Side-chain choices in a nanobody against a DUF3253 protein

The target is a bacterial protein containing a DUF3253 domain. Its binding site combines a strand rich in charged residues, a neighbouring helical surface and several loops.

Target sequence: MRLMKQDNDEIEKEEDPVILYIMNAVERGASVHPRDIAIEIADDRAKENSPKDAWRKYLIAVKQQAKNLARQGRISILRRGVPIDPNKMKGLVKLSLPVEGAPTGRRENDDEEA

The binder is a nanobody of 124 residues, starting from this sequence: EVQLVESGGGLVQPGGSLRLSCAASRFTFWVRFMYWVRQAPGKGLEWVSEISQGSGTTKYPDSVKGRFTISRDNAKNTLYLQMNSLRPEDTAVYYCAAEVVVRRGGRLLLRLYRGQGTLVTVSS

The two are predicted to dock like this:
């Protein structure tokens, strides 16, 4: 990582916007539906003629990045308030800040191949 | 707004040790990558250390690897830098820094905020 020469207390960094929306959303509350995050993304990018269901195309990306973040231990995926294995994410879930002891799915690859 | 307050700097002889602390507030500390950076007199900012949120992954440039150790106590919202085998070239203002998400112009951006710093002087 390379830090920019600072002239103030802020330095801009590049990151996948979907990740930023997920992290910002989980920091605001106890848990959040992936659909609500997709709606937030769609609302921020909406133009005058944007479809009402534009959020649907972002939902796929939100769910995929949520799995990646949960595998990294950066968030938890919850079903009925209980953390679940991100590799077994199915159905209606919520996303939250990491819950202590939540499964991440990363440490099971004793002999993992690509 | 994010608040980071560094402490623990001082004057130390070469070969000595210091432990820096950074008190963090007004953001969710434990989910953030945290950093130490430093600025020697008349120089630009230099990255010194990085610690991940949940994995315990730490990174160091060769100039400090093996001598400096970053750690965090998420229950106390505190970041640490243990500096051993200090050398005169380690003399600098040391800053704690955090990744934060901000909104600009209707979209989210990632920024790196730093505190006001704590001075470390390594001299005989």
């Amino acid at each position: 990582m390379r830090l920019m020469k600072q002239d103030n207390d802020e330095i801009e960094k590049e990151e996948d916007p979907v990740i930023l929306y997920i992290m910002n959303a989980v920091e605001r509350g106890a848990s959040v539906h992936p659909r609500d995050i997709a709606i937030e993304i769609a609302d921020d990018r909406a133009k005058e003629n944007s479809p009402k269901d534009a959020w649907r195309k972002y939902l796929i990306a939100v769910k995929q990045q949520a799995k990646n973040l949960a595998r990294q231990g950066r968030i938890s995926i919850l079903r009925r308030g209980v953390p679940i294995d991100p590799n077994k994410m199915k159905g209606l879930v919520k996303l939250s800040l990491p819950v202590e002891g939540a499964p991440t799915g990363r440490r099971e690859n004793d002999d993992e191949e690509a | 707004e994010v608040q980071l307050v560094e402490s623990g700097g001082g004057l130390v002889q070469p070969g000595g040790s210091l432990r820096l602390s950074c008190a963090a507030s007004r953001f969710t500390f434990w989910v953030r990558f945290m950093y130490w950076v430093r600025q020697a007199p008349g120089k630009g900012l230099e990255w010194v250390s990085e610690i991940s949120q949940g994995s315990g992954t730490t990174k160091y440039p060769d100039s400090v690897k093996g001598r400096f150790t970053i750690s965090r106590d998420n229950a106390k919202n505190t970041l640490y830098l243990q500096m051993n085998s200090l050398r005169p070239e380690d003399t600098a203002v040391y800053y704690c820094a955090a990744e934060v998400v901000v909104r600009r112009g209707g979209r989210l951006l990632l920024r790196l905020y730093r505190g006001q710093g704590t001075l470390v002087t390594v001299s005989s």

Residues are numbered sequentially along each chain, without an antibody numbering scheme. All structures and binding effects here are computed, and none is measured.

At the start, the binder's CDR1 loop lies against target E27, L97 and P98, and CDR2 touches target R74. CDR3 runs along the target strand from E10 to K13 and reaches the helices. Each variant is made from the running best, initially this design, and compared with it.

All told, the L110Y and R111L variant is predicted to bind far more weakly. In the starting CDR3, L110 rests on target K13 and L20, while R111 forms salt bridges with target E10 and E12. The variant cannot be placed reliably on the target. Removing a positive charge beside glutamates is a likely cost, though the bulkier tyrosine may contribute. Neither mutation is kept.

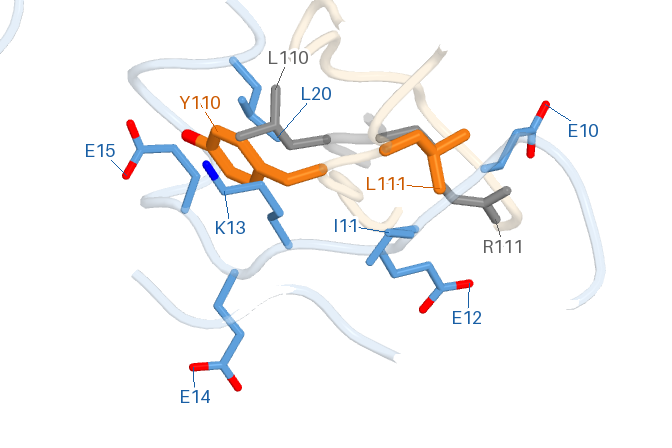
L110Y and R111L laid onto the earlier pose near target E10 to E15 and L20, with old side chains gray, new ones orange and target residues blue. Only one of the repeated predictions is pictured each time, with dashes for its possible hydrogen bonds; the text goes by what most predictions agree on, which may be fewer bonds.

With W30K and Y113R in place, the binder is expected to bind better. In CDR1, W30 lay against target L97 and P98, whereas lysine only grazes P98, and binder T28 and V31 gain contacts on that patch. In CDR3, Y113 had no steady partner, but arginine forms a salt bridge with target E10. Either change could explain the gain, and both enter the running best.

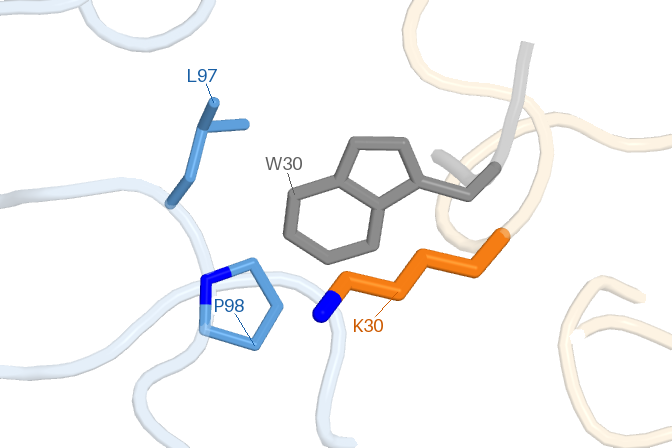
W30K beside target L97 and P98.

The combination of F33W and G54I is roughly binding-neutral in the prediction. Binder W33 leans on target R74, which phenylalanine only brushed, and I54 reaches target P98. However, the pose shifts, and binder T28 and V31 lose their recently gained contacts. The effects may cancel, and the running best stays.

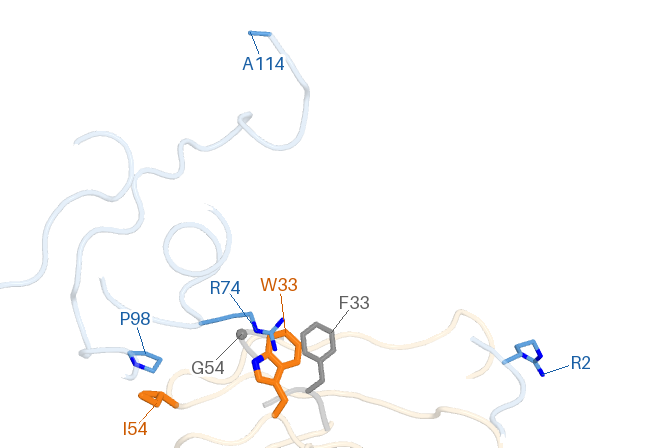
F33W and G54I with target R2, R74 and P98.

The K30R and L109R variant probably binds better, according to the computation. Binder R30 packs against target P98 and hydrogen-bonds to its backbone, a task suited to arginine's long reach and guanidinium group. Position 109 makes only glancing contact before and after. Some backbone hydrogen bonds to the target strand disappear, so the contacts explain the result only partly. Both mutations are carried forward.

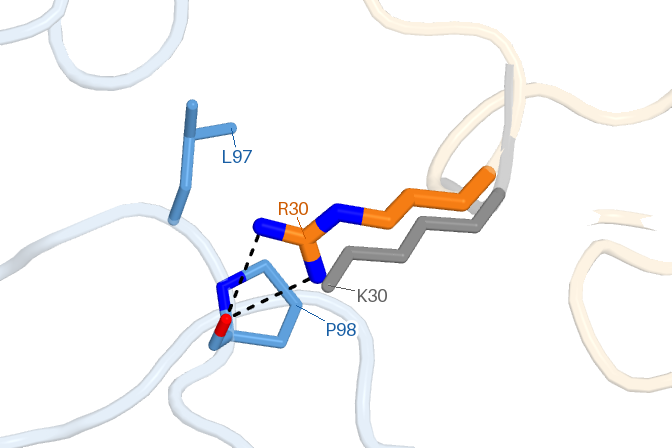
K30R beside target L97 and P98.

Binding is next evaluated for R30K with L110Y, which together hurt it in the model. Binder K30 still touches target P98 but lacks the hydrogen bond. At binder position 110, leucine's packing against target I11 and L20 gives way to tyrosine's against K13 and L20. The missing bond or a poorer hydrophobic fit could be responsible, and the pair is dropped.

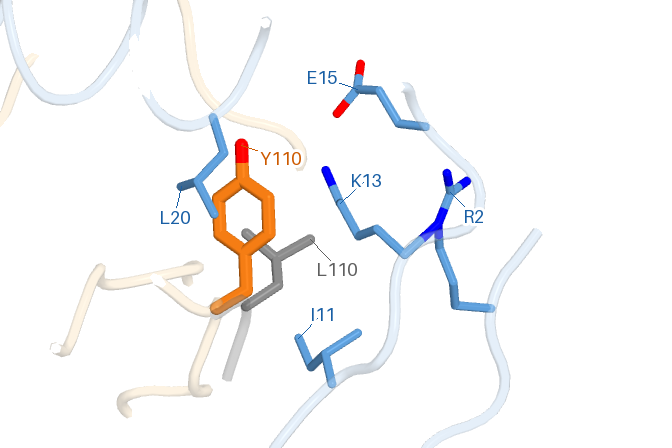
L110Y among target I11, K13, E15 and L20.

Overall, the T28S and L108Y variant has far weaker predicted binding. Serine lacks the methyl group of binder T28 and loses its contacts with target E27 and L97. Binder Y108 stays on target Y21 and N24, where leucine sat, and adds hydrogen bonds to target N24 and E40. Yet the pose moves, and binder V31 leaves target M23 and E27. The new bonds apparently cannot repay the lost packing, and neither change is kept.

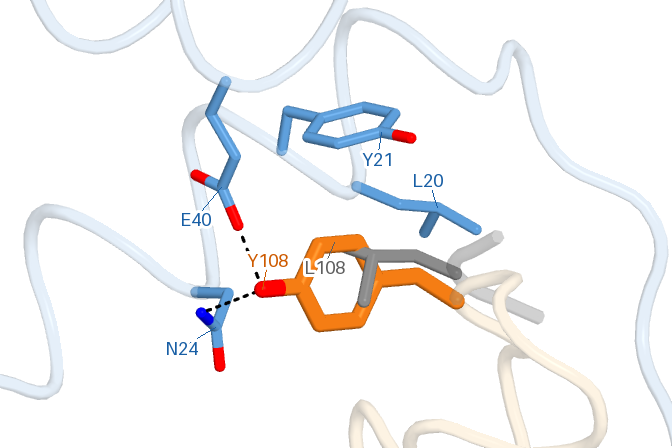
L108Y with target L20, Y21, N24 and E40.

With R30P in place, the binder is expected to bind worse. Proline cannot donate arginine's hydrogen bond to the target P98 backbone, and it finds no steady contact of its own. The pose shifts, taking binder V31 off target M23 and P98, although bonds form along the target strand. This single mutation supports keeping R30, whether for its hydrogen bond or because proline constrains the loop.

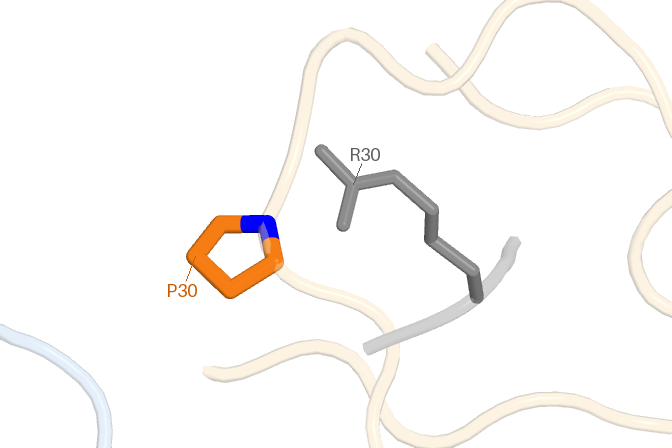
R30P, with the old binder laid onto the new pose.

Q53G is a predicted gain for binding. In CDR2, glutamine hydrogen-bonded to the backbone of target Q72 and lay against target R74, while glycine scarcely reaches either. Instead, binder S55 pairs backbone to backbone with target Q72, as binder L112 does with target I11, and binder R107 meets target R45. Removing the side chain plausibly lets the loop settle closer. G53 joins the running best.

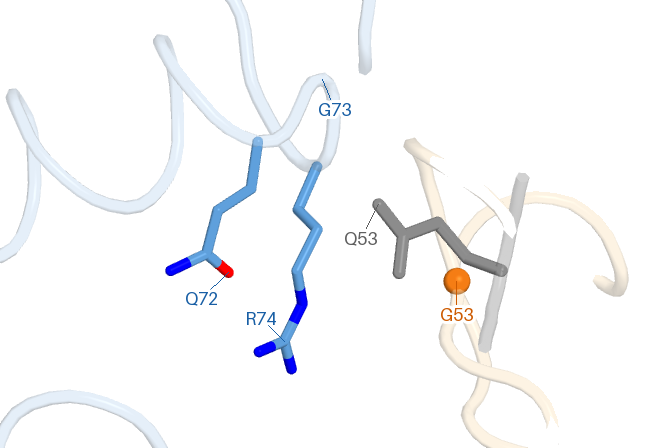
Q53G beside target Q72, G73 and R74.

The G54H variant probably binds worse, as modelled. Histidine packs against target G73 and R74, which glycine only skimmed, but the backbone bonds of binder S55 and L112 are lost. Bulk here may disturb the arrangement that G53 allows. Isoleucine was tolerated earlier alongside binder Q53 and W33, so the effect may depend on context. G54 stays.

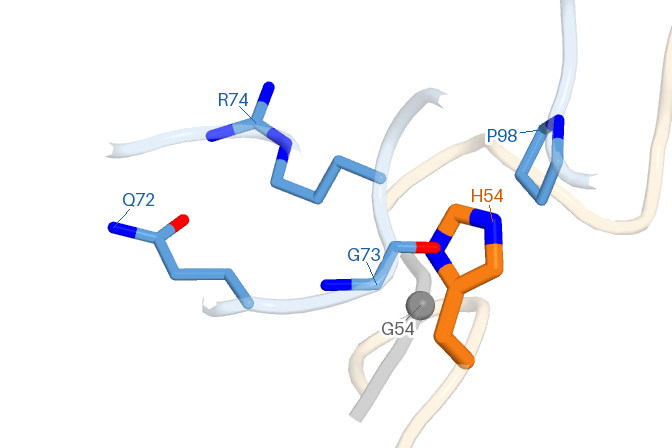
G54H with target Q72, G73, R74 and P98.

Evaluated together, G53L and R107Y greatly hurt predicted binding. Binder L53 restores packing against target R74, but the bond between binder S55 and target Q72 disappears, consistent with a need for little bulk at position 53. Binder Y107 lies on target R45 as arginine did, without the like-charge repulsion. Any benefit from that is hidden within the pair, which is discarded.

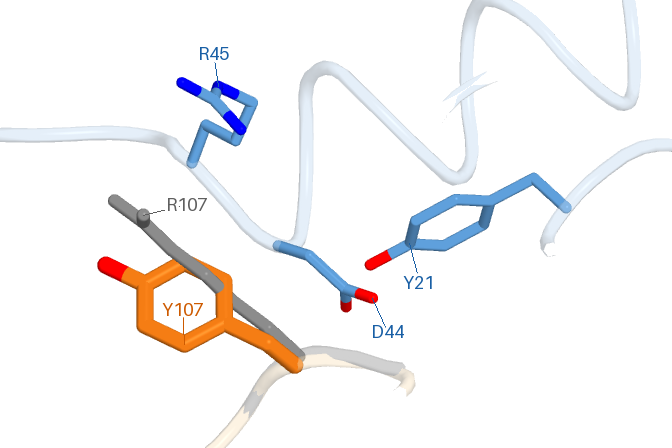
R107Y near target Y21, D44 and R45.

On balance, the F33D and E50Y variant is computed to bind more weakly. Binder D33 exchanges aromatic packing against target R74 for salt bridges with target K13 and R74, and Y50 makes fuller contact with target M1. Binder R107 leaves target R45. The salt bridges may not repay the cost of drawing aspartate out of water. The running best is unchanged.

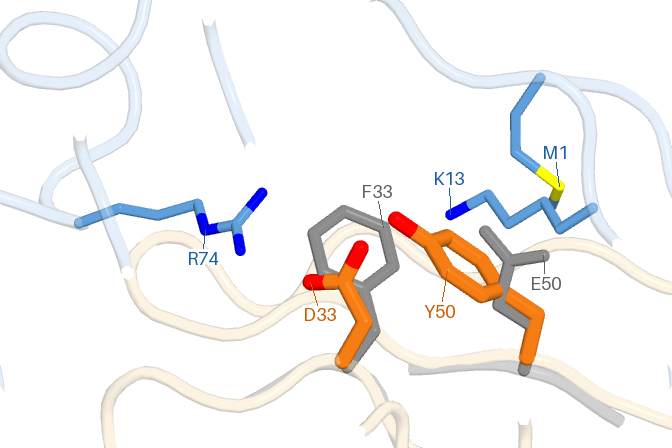
F33D and E50Y with target M1, K13 and R74.

With F33E and L108V in place, the binder is expected to bind far worse. No trustworthy pose emerges, so only the old contacts offer clues. Glutamate removes the ring that lay on target R74, and the shorter valine may fail to reach target Y21 and N24. Neither is retained.

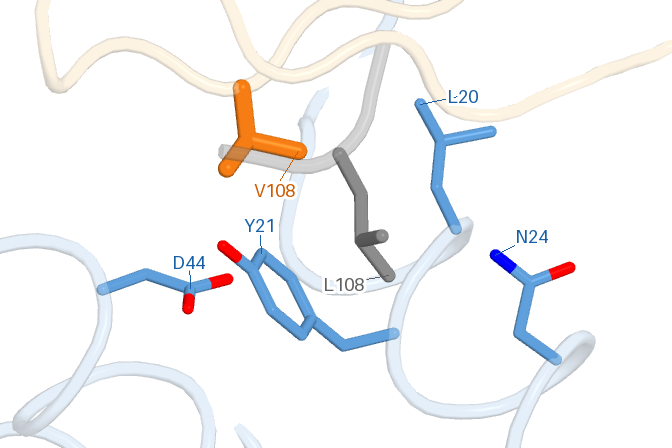
L108V with target L20, Y21, N24 and D44.

V31L with L110K is a large predicted loss for binding, again with no dependable pose. Binder V31 fits among target M23, E27, L97 and P98, where leucine may be the wrong shape. Lysine at binder position 110 would put a positive charge beside target K13 and the hydrophobic L20. Both are set aside.

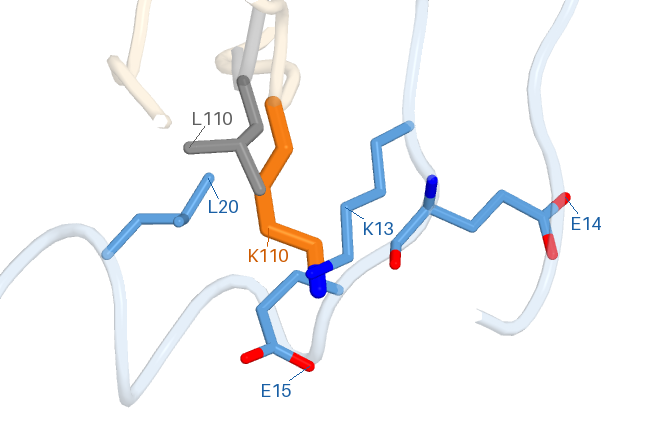
L110K laid onto the earlier pose near target K13, E14, E15 and L20.

The F33Y and L108T variant probably binds far worse, by the computation, and its placement is uncertain. Tyrosine adds a hydroxyl to the ring facing target R74, while threonine offers target Y21 a smaller, more polar surface than leucine. These results cast suspicion on replacing binder L108, although it has not been changed alone. The running best stands.

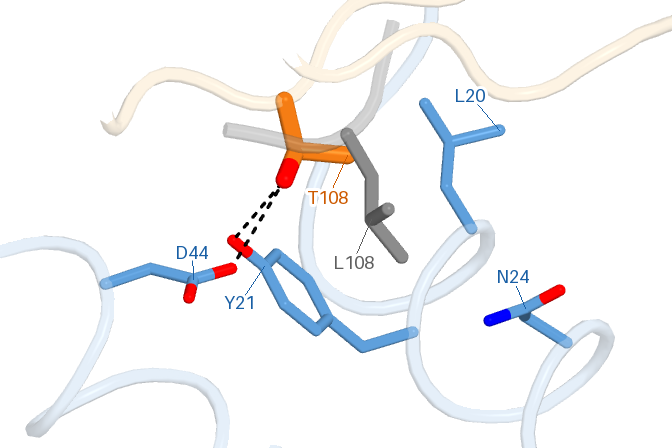
L108T with target L20, Y21, N24 and D44.

Binding is evaluated for T28K, which weakens it in the prediction. Lysine keeps threonine's contact with target L97 and also touches target E27, though without a salt bridge. The contacts do not explain the loss, and T28 is retained.

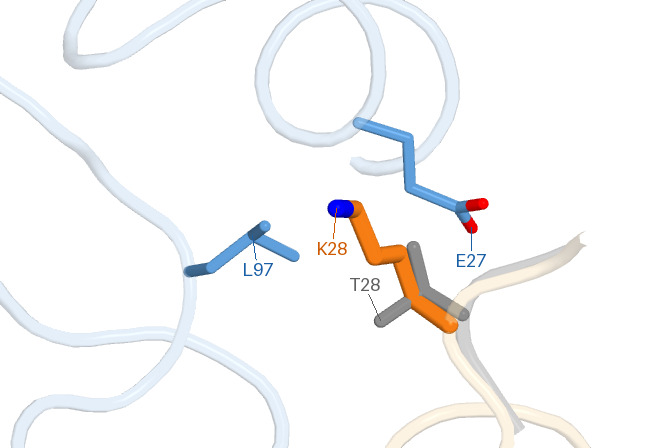
T28K beside target E27 and L97.

All told, the V31I and Y35N variant is predicted to bind more weakly. Binder I31 touches the same target residues as valine. Binder N35 preserves the hydrogen bond to target K13 but loses tyrosine's packing against target M1, which binder W47 also leaves. The missing ring is a plausible cause, though isoleucine's extra bulk cannot be excluded. Neither mutation is kept.

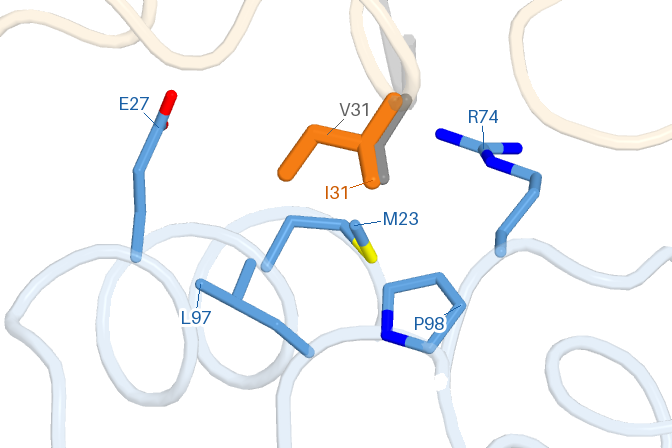
V31I among target M23, E27, L97 and P98.

The best design overall carries W30R, Q53G, L109R and Y113R. It is predicted to bind far better than the start, and its interface is modelled with confidence.

Final sequence: EVQLVESGGGLVQPGGSLRLSCAASRFTFRVRFMYWVRQAPGKGLEWVSEISGGSGTTKYPDSVKGRFTISRDNAKNTLYLQMNSLRPEDTAVYYCAAEVVVRRGGRLRLRLRRGQGTLVTVSS

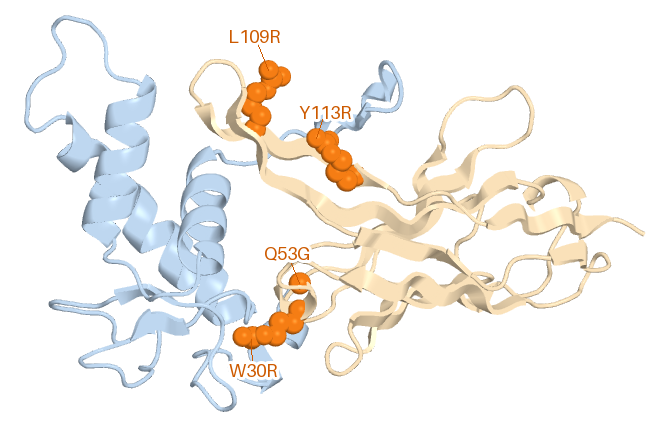
The final complex, with the target pale blue, the binder pale orange and side chains that differ from the start as orange spheres.

The predictions favor a binder that meets this target's acidic residues with arginine. Binder R32 pairs with target E27, R103 with target E40 and D44, and R109, R111 and R114 with the stretch holding target D9, E10 and E12. They also favor keeping the CDR3 leucines, with L108 against target Y21 and N24, and L110 and L112 packed and backbone-bonded along the target strand. Support for these choices comes from modelled contacts and paired mutations, so the share of each is uncertain.

In CDR1, the favored residues are threonine at 28, arginine at 30 for the target P98 backbone, a compact valine at 31, phenylalanine at 33 against target R74, and tyrosine at 35 against target M1 and K13. In CDR2, glycines at 53 and 54 appear to let binder S55 bond to target Q72. The predictions argue against lysine at 28, proline at 30 and histidine at 54 and, less directly, against acids at 33 or replacements for L108 and L110. They give little reason to add a side-chain contact at the expense of existing packing or backbone hydrogen bonds.